# Nanobody mutations against a Sel1 repeat protein from Cardiobacterium hominis

Target, Sel1 repeat protein (possibly a single domain): MGLLYTYGKNGVPHDDKKALEWFKKAAAQNEAFAQYNIAIAYGLGKGVPRDFDKQREWLEKSAAQNFAPAEKMLKELDGISKAYGNK

Starting nanobody, numbered sequentially along its chain: QVQLVESGGGLVQAGGSLRLSCAASERTSDYIFMGWFRQAPGKEREFVAAINTYRGSTDYADSVKGRFTISRDNNKNTISLQMNSLKPEDTAVYYCAASLFGFSPSSEDEYRHWGQGTQVTVSS

All structures and binding effects described here are computed predictions, not measurements.

## Step 1: Aspartate in place of Ser29, tyrosine in place of Asp30 and Ser106

In the binder's CDR1, Ser29 grazes target Ala68 and Pro69, and Asp30 rests against target Lys72. Ser106, in CDR3, has no steady partner. Predicted binding is stronger, and this variant becomes the reference for further mutations.

Tyr30 covers target Ala68 as well as Lys72, Asp29 remains peripheral, and Tyr106 brushes target Tyr7 and Lys9. Binder Leu100 loses target Pro69 and Lys72. Broader aromatic packing may help, although the mutations cannot be credited separately.

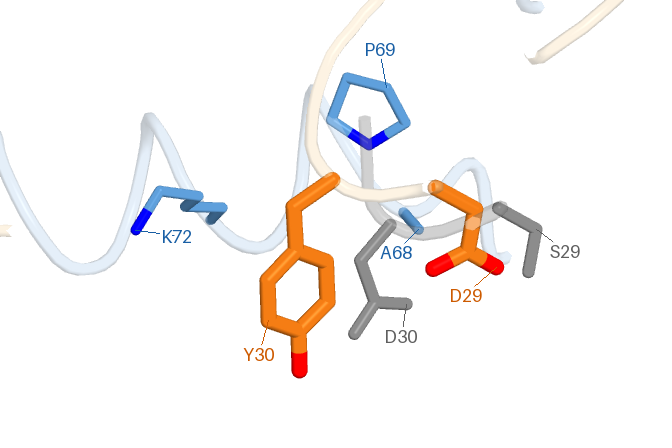
Tyrosine in place of Asp30 and aspartate in place of Ser29, with old side chains gray, new ones orange, and target Ala68, Pro69 and Lys72 blue. Each close-up shows one of several predicted models, with close polar atoms joined by dashes; the text goes by what most predictions agree on, which may be fewer bonds.

## Step 2: Glutamate in place of Phe101

Binder Phe101, in CDR3, lies against the target's helical Ile40 and Leu44. The mutation strengthens predicted binding and is kept.

Glu101 preserves that packing and adds a salt bridge to target Lys46, suggesting that its methylenes suit the nonpolar patch while its carboxylate reaches the neighboring charge. Elsewhere, binder Arg55 pairs with target Glu31, and binder Phe103 gains target Ala19 and Phe23.

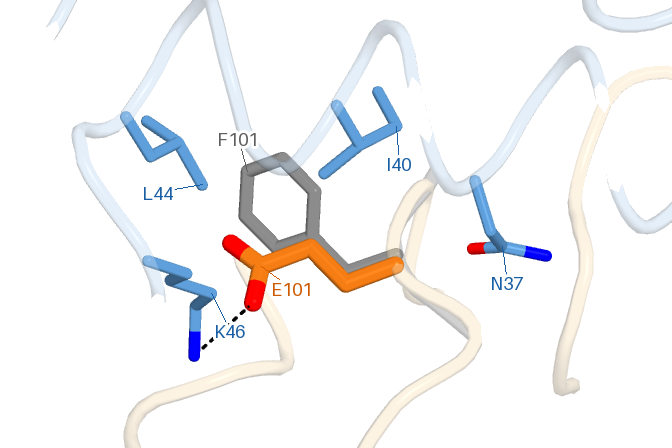
Glutamate in place of Phe101, with target Ile40, Leu44 and Lys46.

## Step 3: Histidine in place of Tyr30, aspartate in place of Phe103

Binder Tyr30 covers target Ala68 and Lys72, while binder Phe103 sits among target Ala19, Phe23, Asn37, Ile40, Ala41 and Lys46. Predicted binding is far weaker, so the reference stands.

No reliable bound arrangement emerges. Burying a carboxylate in the largely nonpolar site of Phe103 is probably costly, though His30 may contribute.

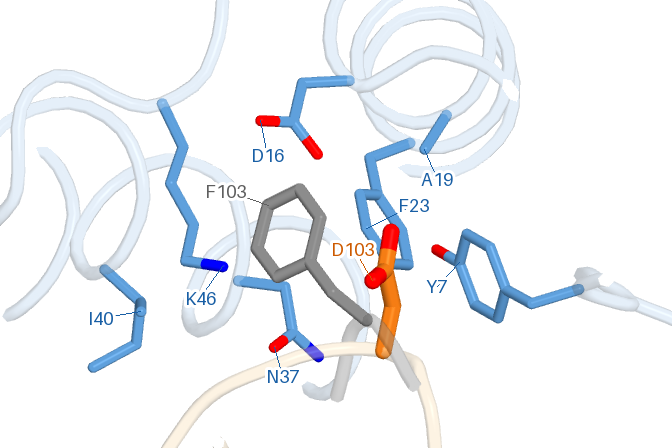
Aspartate in place of Phe103, overlaid on the earlier design's pose, with target Ala19, Phe23, Ile40 and Lys46.

## Step 4: Tryptophan in place of Tyr31, isoleucine in place of Tyr54

Binder Tyr31 only skims target Pro69 and Lys72, whereas Tyr54, in CDR2, leans on target Phe33 and Phe67. The pair is dropped because predicted binding is much weaker.

The variant's placement is uncertain. Isoleucine may be a poor substitute for a ring between aromatic partners, or tryptophan may crowd CDR1.

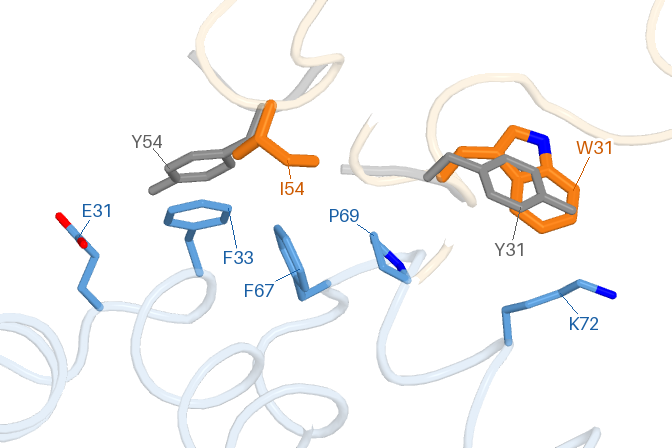
Isoleucine in place of Tyr54 and tryptophan in place of Tyr31, with target Phe33, Phe67, Pro69 and Lys72.

## Step 5: Tyrosine in place of Phe33, serine in place of Pro105

The binder's own Phe33, in CDR1, has no persistent target contact in the reference, and its Pro105, in CDR3, packs against target Tyr7. With stronger predicted binding, this variant takes over as the reference.

Neither new residue touches the target steadily, although binder Arg55 now rests on target Phe33. The contacts offer little explanation for the gain.

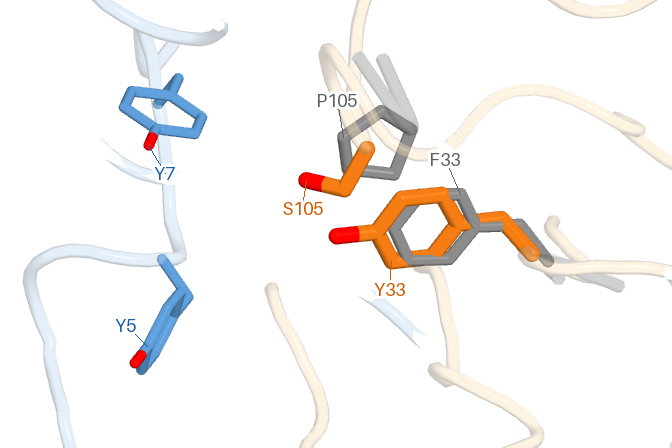
Tyrosine in place of binder Phe33 and serine in place of Pro105, with target Tyr5 and Tyr7.

## Step 6: Serine in place of Asp29, isoleucine in place of Phe103

Binder Asp29 lightly touches target Ala68 and Pro69, and binder Phe103 fills the pocket around target Phe23 and Ile40. Predicted binding becomes far weaker, and neither mutation is kept.

The complex cannot be modelled with confidence. Ser29 merely restores a peripheral starting residue, so suspicion falls on isoleucine, which is nonpolar but shorter than phenylalanine and branched near the backbone.

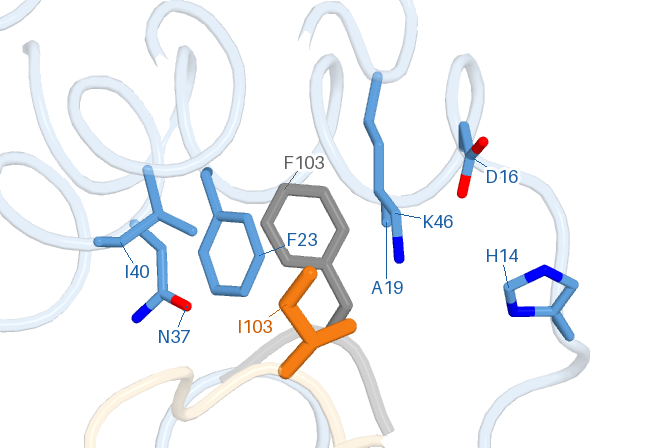
Isoleucine in place of Phe103, with target Ala19, Phe23, Asn37 and Ile40.

## Step 7: Alanine in place of Asp59, leucine in place of Phe103

Binder Asp59, in CDR2, has no lasting target partner, while Phe103 reaches target Ala19 and Phe23 in its pocket. Much weaker predicted binding leaves the reference unchanged.

There is no dependable pose to inspect. The pocket may need a flat ring as well as hydrophobicity, although an indirect effect of Ala59 remains possible.

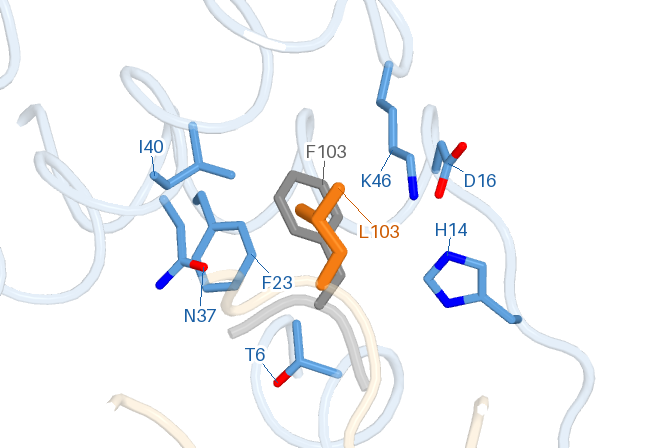
Leucine in place of Phe103, with target Phe23, Asn37, Ile40 and Lys46.

## Step 8: Serine in place of Gly102

Binder Gly102, in CDR3, hydrogen-bonds through its backbone to target Asn37. This mutation makes predicted binding far weaker and is discarded.

Ser102 bonds to target Asn37 and, through its backbone, to target Tyr7, but the nanobody shifts. Binder Leu100 and Phe103 pick up target Met73 and Leu44, respectively, while binder Ile32 loses target Phe33 and binder Glu101 loses target Ile40 and Leu44. Glycine's small size or backbone freedom probably lets the loop seat closely.

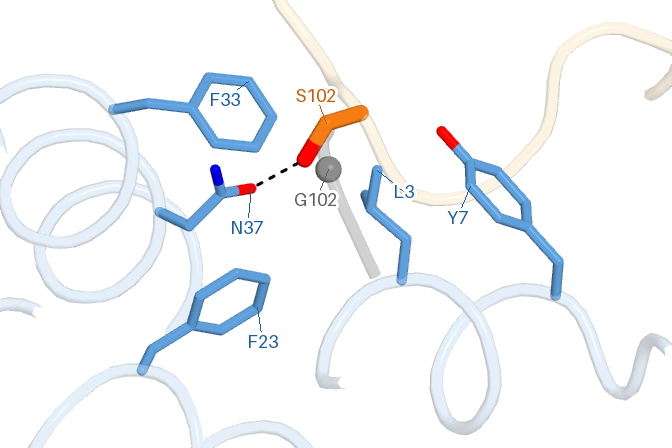
Serine in place of Gly102, with target Tyr7, Phe33 and Asn37.

## Step 9: Tyrosine in place of Arg55, methionine in place of Phe103

Binder Arg55, in CDR2, forms a salt bridge with target Glu31 and lies on target Phe33; binder Phe103 occupies its pocket. Here predicted binding is much weaker, and the reference is retained.

Tyr55 keeps the packing but exchanges the salt bridge for a hydrogen bond. Met103 touches target Thr6, Ala41 and Lys46, giving up Ala19, Phe23, Asn37 and Ile40. Binder Glu101 also loses target Ile40. An underfilled pocket and lost charge pair plausibly outweigh new contacts between binder Tyr33 and target Tyr7.

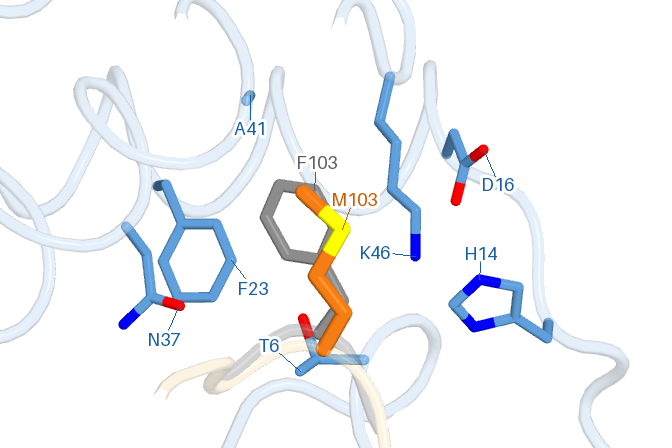
Methionine in place of Phe103, with target Thr6, Phe23, Ala41 and Lys46.

## Step 10: Aspartate in place of Glu26

Binder Glu26, in CDR1, makes a salt bridge with target Lys72. Predicted binding is essentially unchanged, and the reference keeps glutamate.

Asp26 forms the same bridge, so this position apparently tolerates either length of acidic side chain.

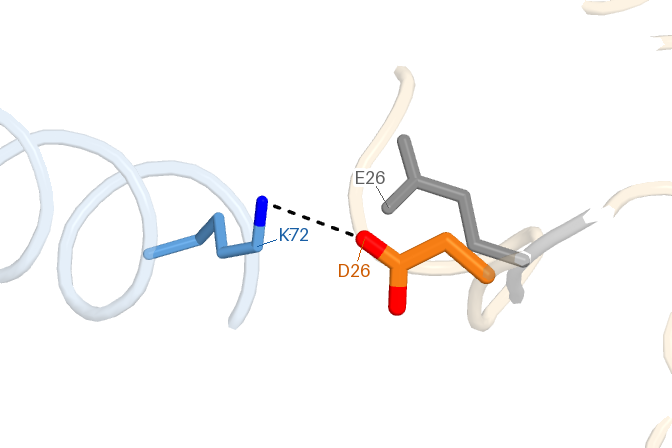
Aspartate in place of Glu26, with target Lys72.

## Step 11: Leucine in place of Tyr54, threonine in place of Glu110

Binder Tyr54 contacts target Phe33 and Phe67, and Glu110, in CDR3, pairs with target Lys46. The variant is set aside, its predicted binding being far weaker.

Leu54 retains both aromatic partners, but Thr110 scarcely reaches the lysine, and binder Arg55 leaves target Phe33. The missing salt bridge is a likely cost, perhaps compounded by a poorer fit of leucine.

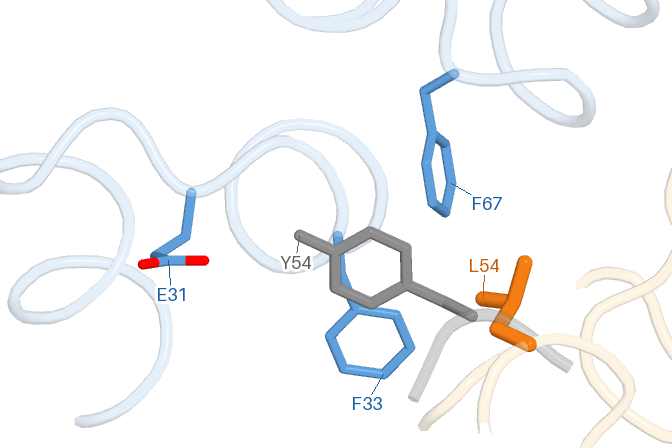
Leucine in place of Tyr54, with target Glu31, Phe33 and Phe67.

## Step 12: Isoleucine in place of Arg55, leucine in place of Glu101

Binder Arg55 engages target Glu31 and Phe33, while binder Glu101 spans target Ile40 and Leu44 and bridges to Lys46. Together the mutations give much weaker predicted binding and are not carried forward.

Ile55 touches target Leu4 instead. Leu101 keeps its neighbors but cannot pair with the lysine's charge, and binder Phe103 loses target Ile40. Added hydrophobic surface seems not to compensate for the lost salt bridges.

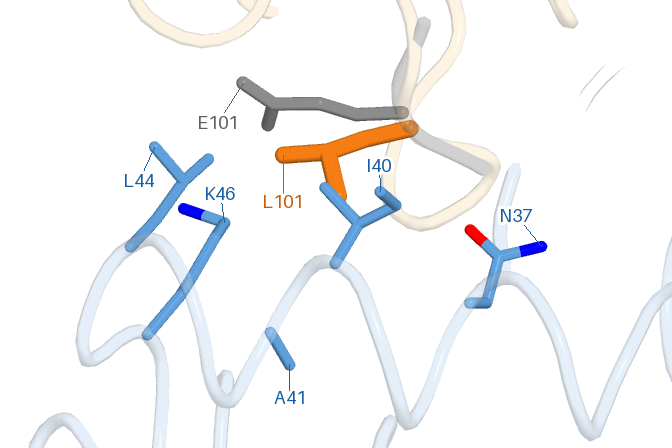
Leucine in place of Glu101, with target Ile40, Leu44 and Lys46.

## Step 13: Arginine in place of Glu110

Binder Glu110 forms a salt bridge with the target's loop residue Lys46. Reversing its charge weakens predicted binding, so glutamate stays.

Arg110 hydrogen-bonds to target His14 and pairs with target Asp16, but also sits close to Lys46. Trading attraction for repulsion there probably costs more than the new partners return.

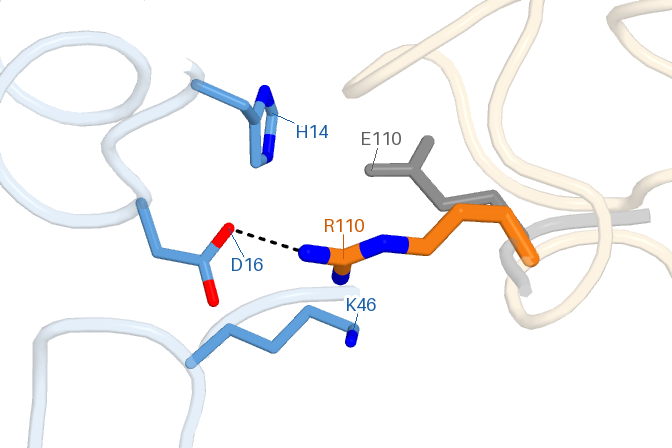
Arginine in place of Glu110, with target His14, Asp16 and Lys46.

## Step 14: Phenylalanine in place of Ile32 and Leu100

Binder Ile32, in CDR1, packs against target Phe33, Tyr36, Phe67 and Pro69. Leu100, in CDR3, makes a backbone hydrogen bond to target Tyr36. Predicted binding is stronger, and both mutations enter the reference.

Phe32 keeps the aromatic partners but not Pro69. Phe100 preserves the hydrogen bond and adds packing on target Ile40, Leu44 and Met73. In CDR2, Thr53 gains target Phe67 and Pro69, while Tyr54 loses target Phe67 and Arg55 loses target Phe33. Fuller coverage of nonpolar surface probably helps, though neither ring is tested alone.

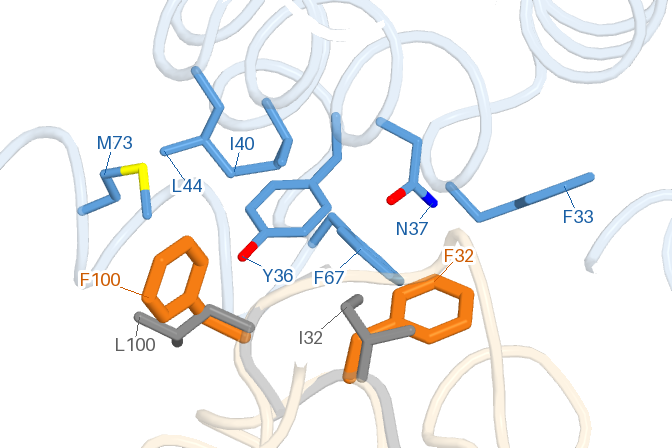
Phenylalanine in place of Ile32 and Leu100, with target Phe33, Tyr36, Ile40, Leu44, Phe67 and Met73.

## Step 15: Lysine in place of Arg27, leucine in place of Phe32, isoleucine in place of Tyr106

Binder Arg27, in CDR1, grazes target Ala68, and binder Phe32 meets target Phe33, Tyr36 and Phe67. Binder Tyr106 now lies on target Tyr7 and Gly8, hydrogen-bonding to the Tyr7 backbone. Far weaker predicted binding rules out this combination.

No convincing pose results. Removing both rings and the tyrosine hydroxyl may matter more than the conservative lysine, but the effects are inseparable.

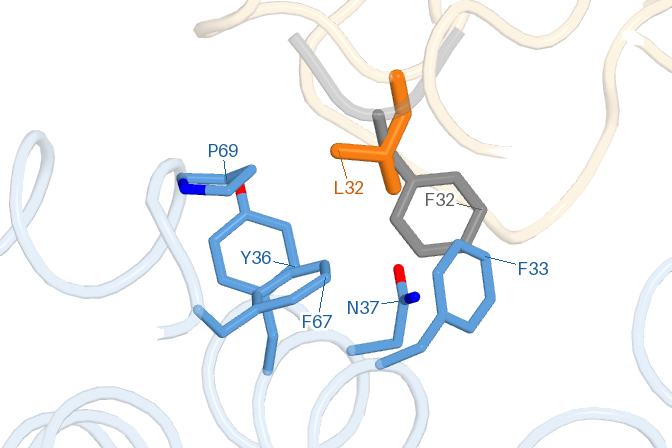
Leucine in place of Phe32, with target Phe33, Tyr36 and Phe67.

## Step 16: Tryptophan in place of Glu101, aspartate in place of Tyr106

Binder Glu101 touches target Ile40, Leu44 and Lys46, and binder Tyr106 holds the target loop at Tyr7 and Gly8. Predicted binding turns out much weaker, and the reference remains.

The binding mode is unresolved. Tryptophan cannot form the salt bridge with Lys46, and aspartate probably lacks the reach and surface of tyrosine.

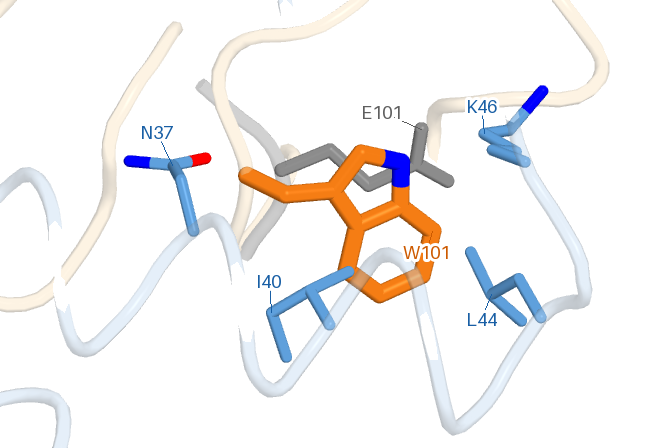
Tryptophan in place of Glu101, with target Ile40, Leu44 and Lys46.

## Step 17: Tryptophan in place of Phe32 and Phe103

Binder Phe32 adjoins the target's aromatic cluster around Tyr36, and binder Phe103 fills the pocket beside target Phe23. Enlarging both rings leaves predicted binding far weaker, and the variant is not adopted.

The nanobody cannot be placed reliably. Tryptophan may be too bulky for one or both sites.

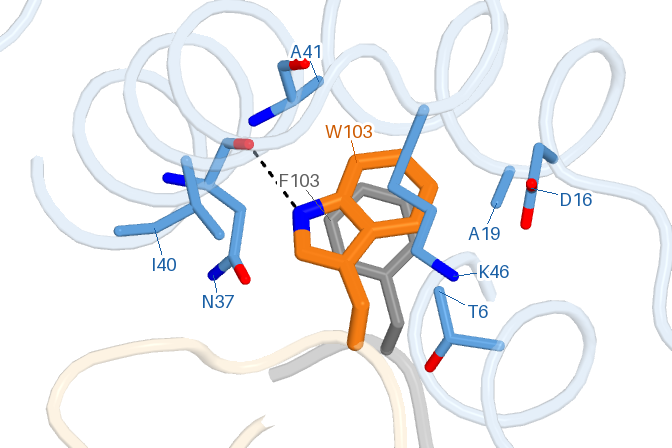
Tryptophan in place of Phe103, with target Ala19, Asn37, Ile40, Ala41 and Lys46.

## The final design

The best design is the reference from step 14, which combines the mutations of steps 1, 2, 5 and 14. Its predicted binding is far stronger than the starting nanobody's, and its interface is modelled with confidence.

Final sequence: QVQLVESGGGLVQAGGSLRLSCAASERTDYYFYMGWFRQAPGKEREFVAAINTYRGSTDYADSVKGRFTISRDNNKNTISLQMNSLKPEDTAVYYCAASFEGFSSYSEDEYRHWGQGTQVTVSS

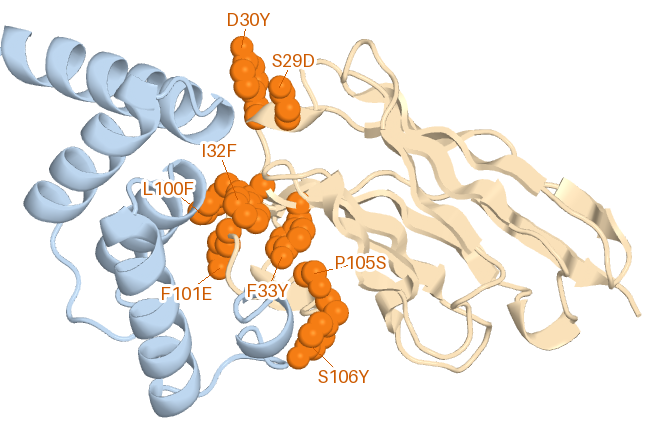
The final complex, with the target pale blue, the binder pale orange and side chains that differ from the start as orange spheres.

## What this target wants from a binder

The predictions favor a CDR3 with phenylalanine at 103, in the pocket around target Ala19, Phe23, Ile40 and Ala41. Every replacement tried gives much weaker predicted binding, although each accompanies another mutation. Beside it, binder Gly102 bonds to target Asn37, and binder Phe100 covers target Ile40, Leu44 and Met73 while its backbone holds Tyr36.

Aromatic side chains are also favored in the binder at 30, against target Ala68 and Lys72; at 32 and 54, against the cluster around target Phe33; and at 106, against target Tyr7. This evidence comes from combined mutations. Binder Thr53 adds packing on target Phe67 and Pro69.

Single mutations support acidic partners for the target's lysines: glutamate at binder positions 101 and 110 for Lys46, and either acid at 26 for Lys72.

The predictions argue against serine at binder position 102, a positive charge at 110, nonpolar residues at 101, and combinations that swap the interface rings for aliphatic, charged or bulkier side chains.